# Reading a nanobody interface on an ankyrin repeat protein

The starting design is a 124-residue nanobody (VHH) that sets all three CDR loops against an ankyrin repeat domain-containing protein from Rickettsia, whose sequence here may cover only one domain. All the structures and binding outcomes below come from computation, and none has been measured.

Target: MFEKLIEAIKAENTAEAQKLIAQMDTNELSKVNNDGDTTLSLAVLYRLEKVCELLIPRMSEQAINHIDNQWQHSFKYS

Starting design: QVQLVESGGGLVQAGGSLRLSCAASRRGAVIIKEAWFRQAPGKEREFVAKINAGGTTTTYGDSVKGRFTISRDKGKNTVYLQMDSLKPEDTAVYYCAARAIDFGGLVPIVKDYWGQGTQVTVSS

Structure prediction before any mutation:
Amino acid sequence: MFEKLIEAIKAENTAEAQKLIAQMDTNELSKVNNDGDTTLSLAVLYRLEKVCELLIPRMSEQAINHIDNQWQHSFKYS
Amino acid sequence: QVQLVESGGGLVQAGGSLRLSCAASRRGAVIIKEAWFRQAPGKEREFVAKINAGGTTTTYGDSVKGRFTISRDKGKNTVYLQMDSLKPEDTAVYYCAARAIDFGGLVPIVKDYWGQGTQVTVSS
């Protein structure tokens, strides 16, 4: 299902992407392909805001966390 | 674009409780996570708590663990900070913050957004 979701994202098929996301668990949604792409990184690249909104709450913190490490360790105004 | 508005601050006696709210509005942006920070007079801004978009992962600063709880409403753009067993040292301006993906430009970017803050004063 990960590969089908990637295909739907690249085709900008938001309706198919929503259906697939609803059927997938956190582990499937958080996979990284051989090129280092995630479902979220591709949804951002293709500017699919709704798909990003559906993915982010369902993905592991580690899958998102490389962009967020500052907040885990920061006591400074960023 | 994200706008954050804090509410619920005020004066409370030591040992008391307050609940802060952070209402988010957004256009062309998707929120990744939200957090509370605080700044007391003469001190640096301090991390208080953060919550992921799904509400499933929370992290707290050491000084507030066990006393404060961050949460969010299901289906709403509102995040809460429940503050219990308040102490005078909790006196500060409390800021809501969000990290979001902003789609307003040619290239999507990750930005941090801040509210204006709400004052919490804990009297002994």

Numbering runs sequentially along each chain and follows no antibody scheme.

In CDR1, Arg26 forms a salt bridge with target Glu53, Val30 lies against target Glu49, Cys52 and Glu53, and Lys33 pairs with target Glu61 and Asp68. CDR2 rests on target Pro57, Glu61, Trp71 and Gln72. In CDR3, Arg99 pairs with target Asp68, while Ile101, Phe103 and Pro108 gather around target Val44. The backbone of binder residues 103, 105 and 106 hydrogen-bonds to target Arg47.

Each mutant is made from the baseline, the best design so far, and compared with it. Mutations are always in the binder.

## CDR1 and the target's acidic residues

Lys33→Arg/Leu106→Ala/Pro108→Leu scores level with the starting design, which remains the baseline. The binder shifts, and Arg33 keeps only the salt bridge to target Asp68. Ala106 loses the hydrogen bond to target Arg47, while Leu108 gains contact with that residue. Gains and losses may cancel.

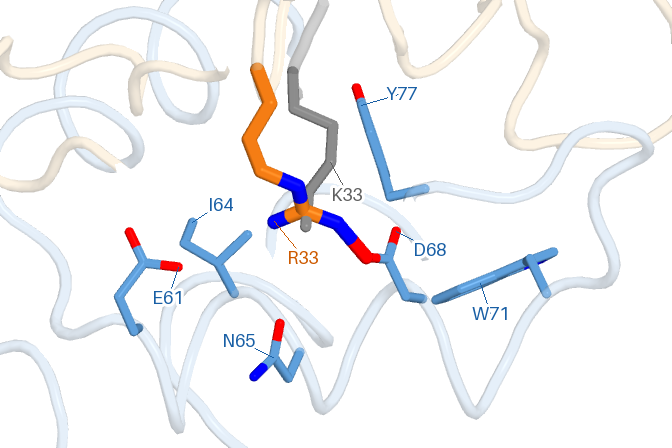
Lys33→Arg near target Glu61, Asp68 and Trp71, with the old side chain gray, the new one orange and target residues blue. Only one of the repeated predictions is pictured each time, with dashes for its possible hydrogen bonds; a bond that most other predictions lack is treated as absent in the text.

With Gly28→Arg, the modelled interaction gets stronger. Glycine hardly reaches target Glu49, whereas arginine lies against it and forms a salt bridge. That pairing probably outweighs any repulsion from nearby target Arg47.

Arg28 is carried forward. Some other contacts differ in this new baseline: binder Lys33 only grazes target Glu61 and Asn65, and binder Arg99 rests on target Phe75.

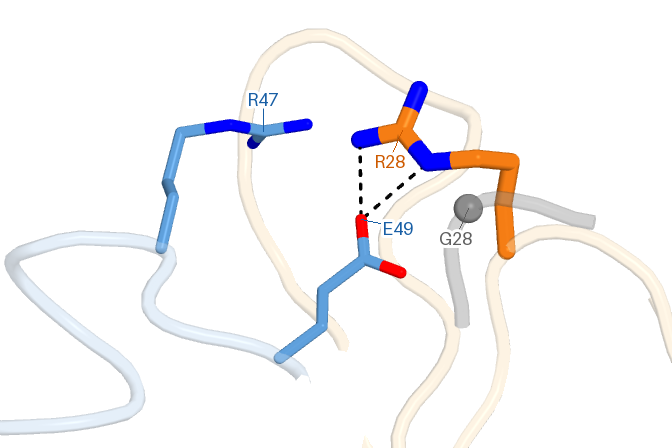
Gly28→Arg beside target Arg47 and Glu49.

Lys33→Arg on its own leaves the predicted binding essentially unchanged. Arginine adds salt bridges to target Glu61 and Asp68, a hydrogen bond to Asn65 and contact with Phe75. Charged groups must shed water to pair, which may be why these additions bring no net gain.

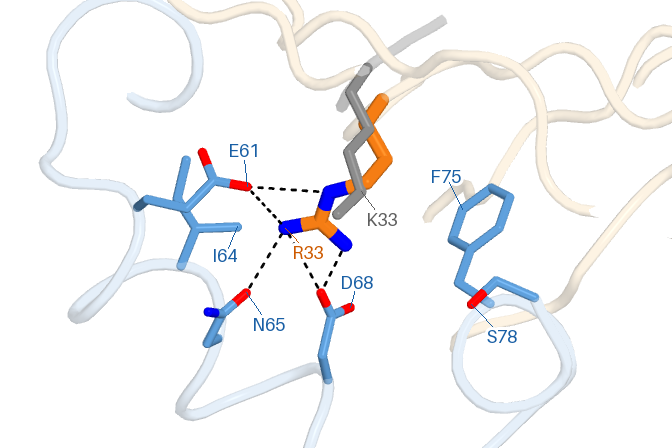
Lys33→Arg with target Glu61, Asn65, Asp68 and Phe75.

Arg26→Asn/Val30→Tyr/Ile101→Trp scores far below the baseline. No reliable complex is predicted, so the new contacts are unknown. Asparagine cannot replace the salt bridge to target Glu53, and the aromatic rings may be too large for the sites near target Cys52 and Val44. Any of the three could be responsible.

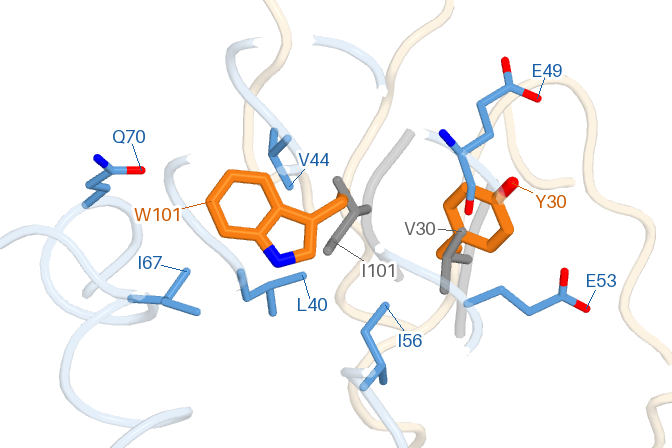
Val30→Tyr and Ile101→Trp with target Val44, Glu49, Glu53 and Ile56.

## The ends of CDR3 and the target's tail

Arg99→Ile makes no appreciable difference to the modelled interaction. Isoleucine keeps the contact with target Phe75 and also reaches His73, as binder Val110 now does. In this baseline, a positive charge at 99 appears dispensable.

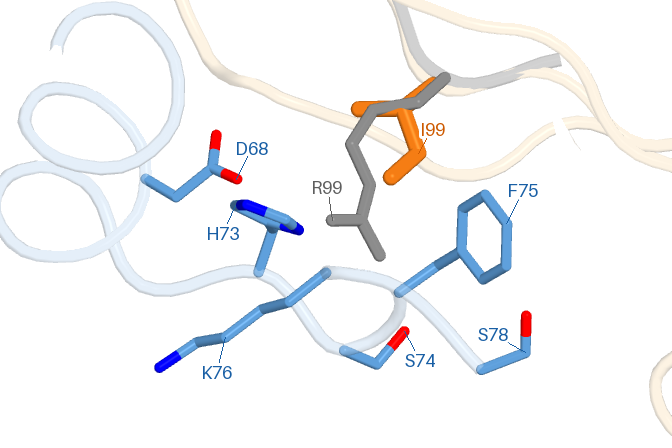
Arg99→Ile near target Asp68, His73 and Phe75.

For Arg26→Asn/Lys33→Leu/Asp112→His, the modelled interaction gets much weaker, and the binder has no dependable placement. The mutations remove two positive charges near acidic target residues and replace an aspartate that hydrogen-bonds to target Ser74. Asn26 has now appeared in two such mutants, which makes it suspect, although it is never tested alone.

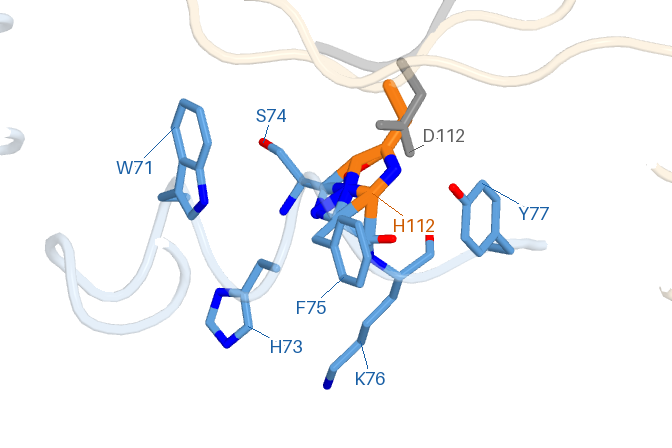
Asp112→His beside target Ser74 and Phe75.

## Around target Ile56 and Pro57

Ile31→Trp/Gly54→Met/Pro108→Tyr scores well below the baseline, a large drop with no trustworthy structure to inspect. Binder Ile31 and Gly54 only brush target Ile56 and Pro57, while Pro108 sits on target Val44. All three replacements are bulkier, so crowding or distorted loops are plausible causes.

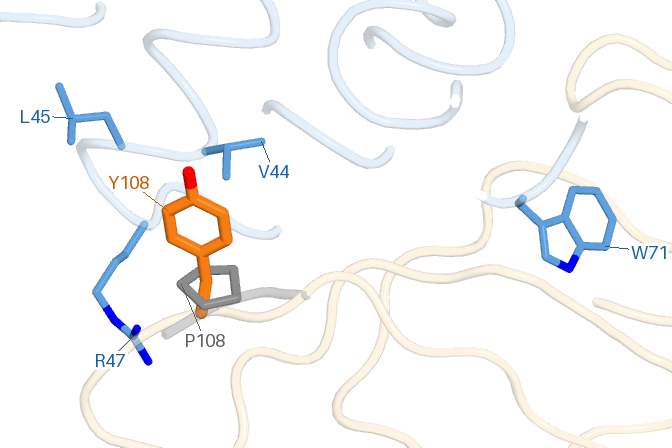
Pro108→Tyr with target Val44, Leu45, Arg47 and Trp71.

The single mutant Ile31→Leu scores on a par with the baseline. Both side chains make only glancing contact with target Ile56, so moving the branch point probably changes little that the target encounters.

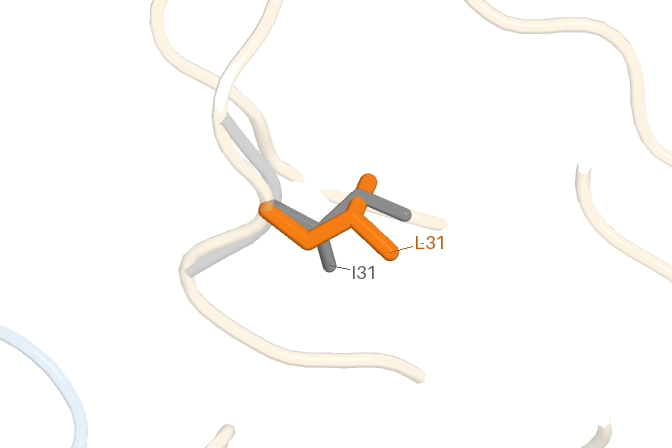
Ile31→Leu, with no target residue close enough to be drawn.

## CDR3 around target Val44 and Arg47

The modelled interaction gets far weaker with Arg99→Lys/Phe103→Leu/Gly105→Phe. Lys99 gains a salt bridge to target Asp68, and positions 103 and 105 keep their backbone bonds to target Arg47. However, binder Arg28 loses its salt bridge to target Glu49, which pairs with binder Arg26 instead. Replacing glycine may also strain the loop, but the contacts alone do not explain so large a drop.

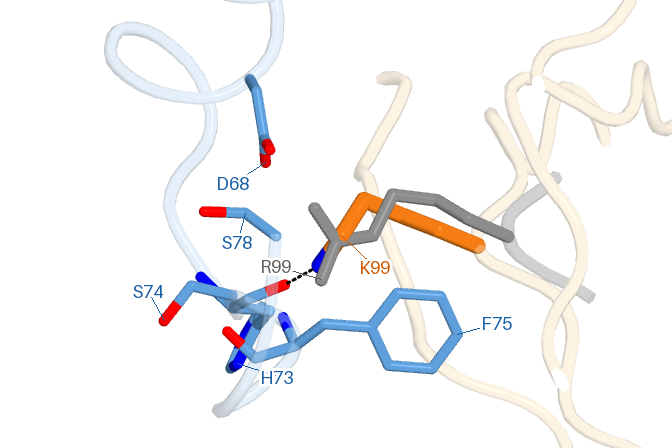
Arg99→Lys near target Asp68 and Phe75.

Lys33→Asn/Lys50→Tyr/Phe103→His/Asp112→Asn also scores far below the baseline and yields no reliable complex. Tyr50 cannot reproduce the lysine's salt bridge to target Glu61, and His103 puts a more polar ring where phenylalanine lay against target Val44. Their effects cannot be separated from those at 33 and 112.

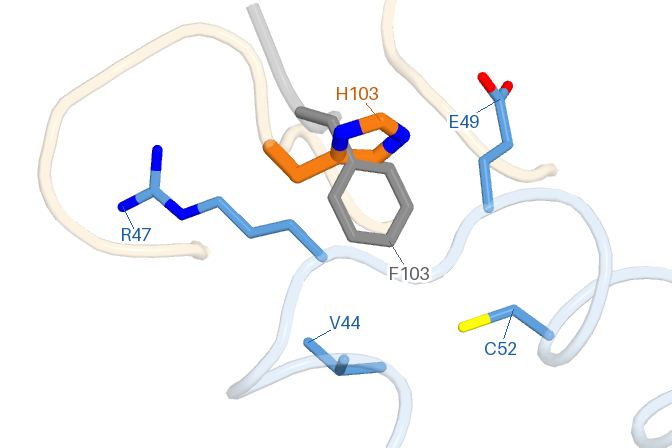
Phe103→His with target Val44, Arg47, Glu49 and Cys52.

Lys33→Gly/Arg99→Val/Leu106→Val/Ile109→Arg scores about the same as the baseline, which stays in place. Gly33 trades faint contacts for another faint one, with target Phe75, and Val99 still rests on that ring. Val106 preserves the backbone bond to target Arg47, and neither residue at 109 touches the target consistently. These four side chains seem to contribute little in this arrangement.

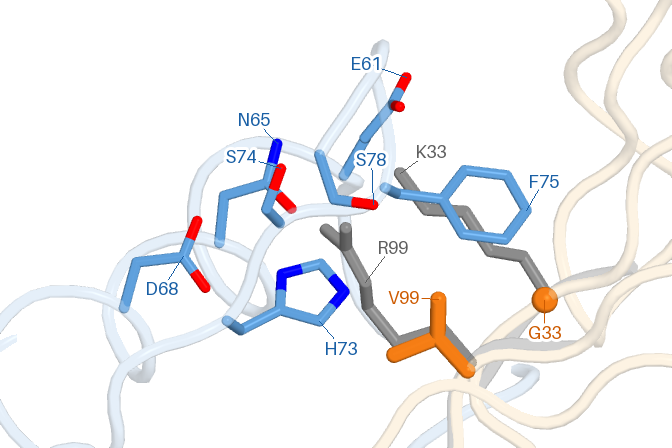
Arg99→Val and Lys33→Gly near target Glu61, Asn65, Asp68 and Phe75.

When Phe103→Leu is made alone, the modelled interaction gets weaker. Leucine touches the same target residues, Val44, Arg47 and Glu49, and keeps the backbone bond. Yet binder Arg28 again cedes target Glu49 to binder Arg26. The broad, nonpolar ring may fill this site better and help hold CDR1 in position.

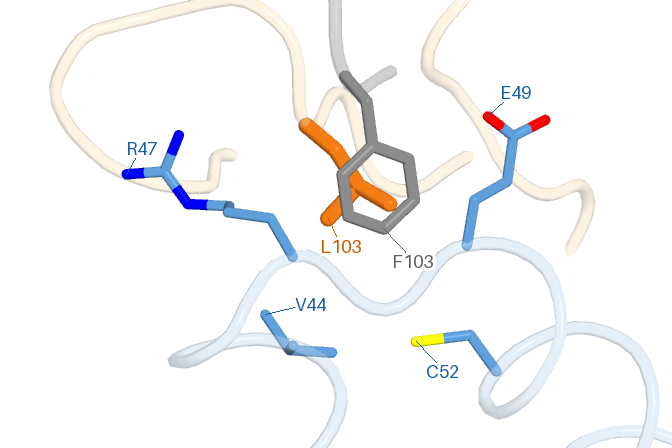
Phe103→Leu among target Val44, Arg47, Glu49 and Cys52.

Ala97→Ser/Pro108→His/Ile109→Phe/Asp112→Gly scores below the baseline. The binder moves, Ser97 and Gly112 largely let go of target Phe75, and the hydrogen bond to target Ser74 disappears. His108 and Phe109 only skim target Trp71, and both His108 and Phe103 lose contact with target Val44. New CDR1 contacts with target Ile56 and Ile64 apparently do not compensate.

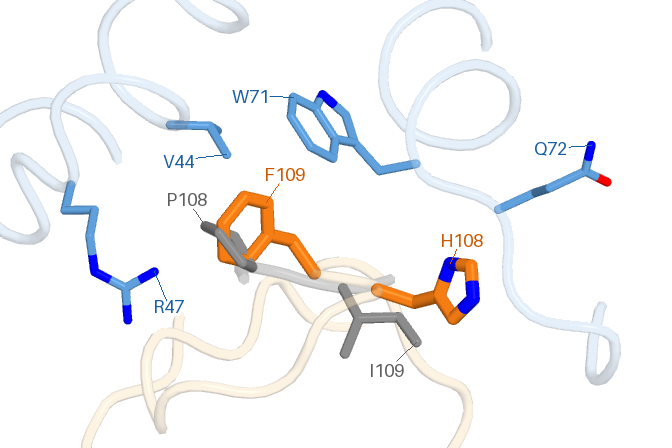
Pro108→His and Ile109→Phe near target Val44 and Trp71, with the old binder laid onto the new pose.

Gly54→Gln/Pro108→Asn/Ile109→Val/Asp112→Glu gives a weaker modelled interaction too. Gln54 hydrogen-bonds to the backbone of target Met59, and Asn108 bonds to target Arg47 and the Val44 backbone. Val109 just reaches target Trp71, while Glu112 loses the bond to target Ser74. The binder shifts and gives up packing on target Phe75, so new hydrogen bonds alone are a poor guide to the outcome.

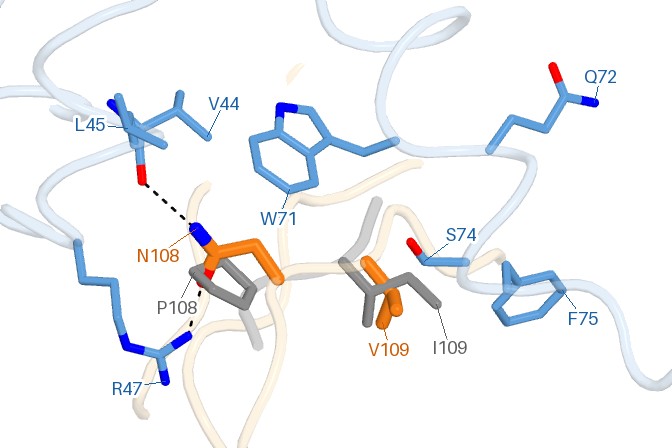
Pro108→Asn and Ile109→Val with target Val44, Arg47 and Trp71.

## Along target Ile56 to Trp71

Ala29→Ser/Lys33→Arg/Leu106→Pro/Asp112→Ser scores far above the baseline. Arg33 hydrogen-bonds to target Asn65, pairs with Asp68 and lies against Tyr77. Pro106 retains the backbone bond to target Arg47 and may stiffen the loop. Ser29 has no lasting target contact, and Ser112 gives up target Ser74 and Phe75. Meanwhile, binder Val30 settles on target Ile56, and binder Ile32 on target Ile56 and Ile64.

No single mutation can take the credit: Arg33 alone changed little, and similar CDR1 packing appeared in a lower-scoring mutant. All four enter the new baseline.

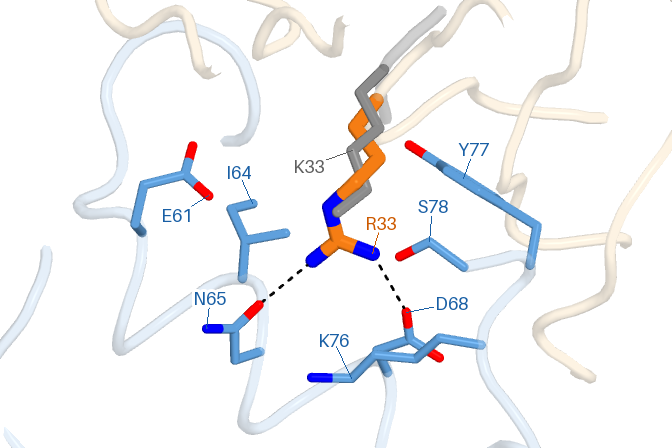
Lys33→Arg with target Asn65, Asp68 and Tyr77.

With Val110→Ile, the modelled interaction gets weaker. In this baseline, valine lies against target Asp68 and Trp71 and makes a backbone-to-backbone hydrogen bond with Trp71. Isoleucine adds contact with target Ile67 but loses that bond, perhaps because its extra carbon pushes the backbones apart.

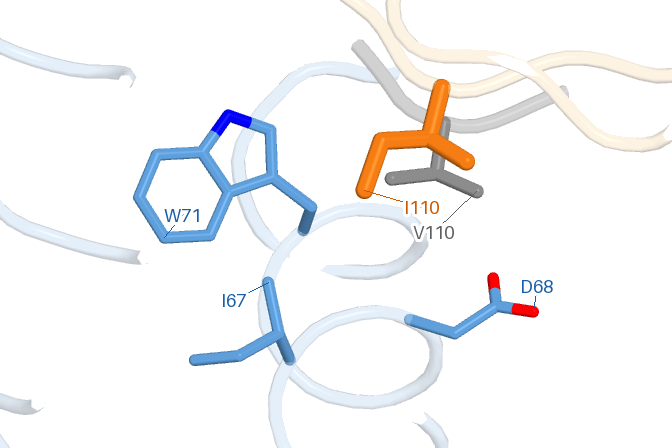
Val110→Ile against target Ile67, Asp68 and Trp71.

Ile32→Leu/Ile101→Leu/Ile109→Arg scores above the baseline and replaces it. Leu32 stays on target Ile56 and Ile64 but no longer touches Asp68, which may spare that charge a nonpolar neighbor. Leu101 remains on target Val44, and Arg109 only brushes target Trp71 and His73. Binder Phe103 exchanges target Val44 for Cys52, and binder Ala53 regains target Pro57. A better nonpolar fit is plausible, though no mutation is isolated.

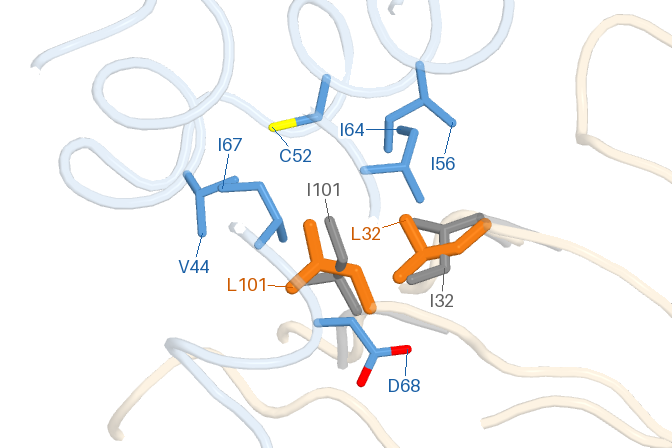
Ile32→Leu and Ile101→Leu with target Val44, Ile56, Ile64 and Asp68.

## The whole interface

The best design carries Gly28→Arg/Ala29→Ser/Ile32→Leu/Lys33→Arg/Ile101→Leu/Leu106→Pro/Ile109→Arg/Asp112→Ser. It scores far above the starting design, and its interface is predicted with confidence.

Final design: QVQLVESGGGLVQAGGSLRLSCAASRRRSVILREAWFRQAPGKEREFVAKINAGGTTTTYGDSVKGRFTISRDKGKNTVYLQMDSLKPEDTAVYYCAARALDFGGPVPRVKSYWGQGTQVTVSS

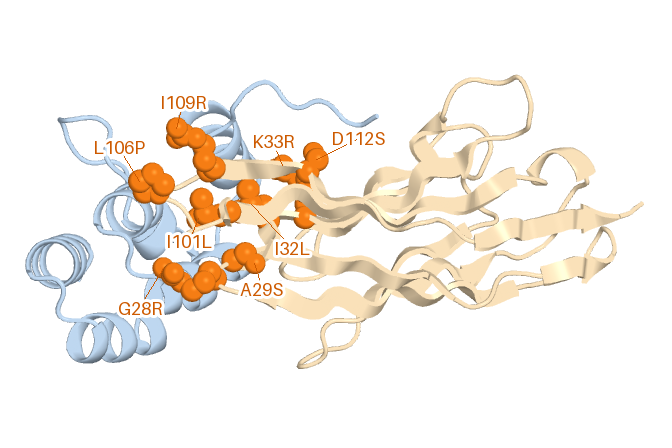
The final complex, with the target pale blue, the binder pale orange and side chains that differ from the start as orange spheres.

The predictions favor positive side chains facing the target's acidic residues. Binder Arg28 against target Glu49 is the one gain traced to a single mutation. Binder Arg26 pairs with target Glu53, and Arg33 and Arg99 with target Asp68, although the charges at 33 and 99 seemed dispensable in an earlier baseline.

They also favor moderately sized nonpolar side chains on the target's helices: binder Val30 and Leu32 on target Ile56, and binder Leu101 and Pro108 on target Val44. Phenylalanine is preferred to leucine at binder position 103. Backbone geometry appears to matter as well, with binder residues 103, 105 and 106 holding target Arg47, and binder Val110 bonding to target Trp71.

The changes to avoid are shrinking binder Phe103 and enlarging binder Val110, each of which weakens predicted binding on its own. Removing the charge at binder position 26, or placing large aromatics at 30, 31, 101, 105 or 108, also looks risky, although that evidence comes only from combined mutations.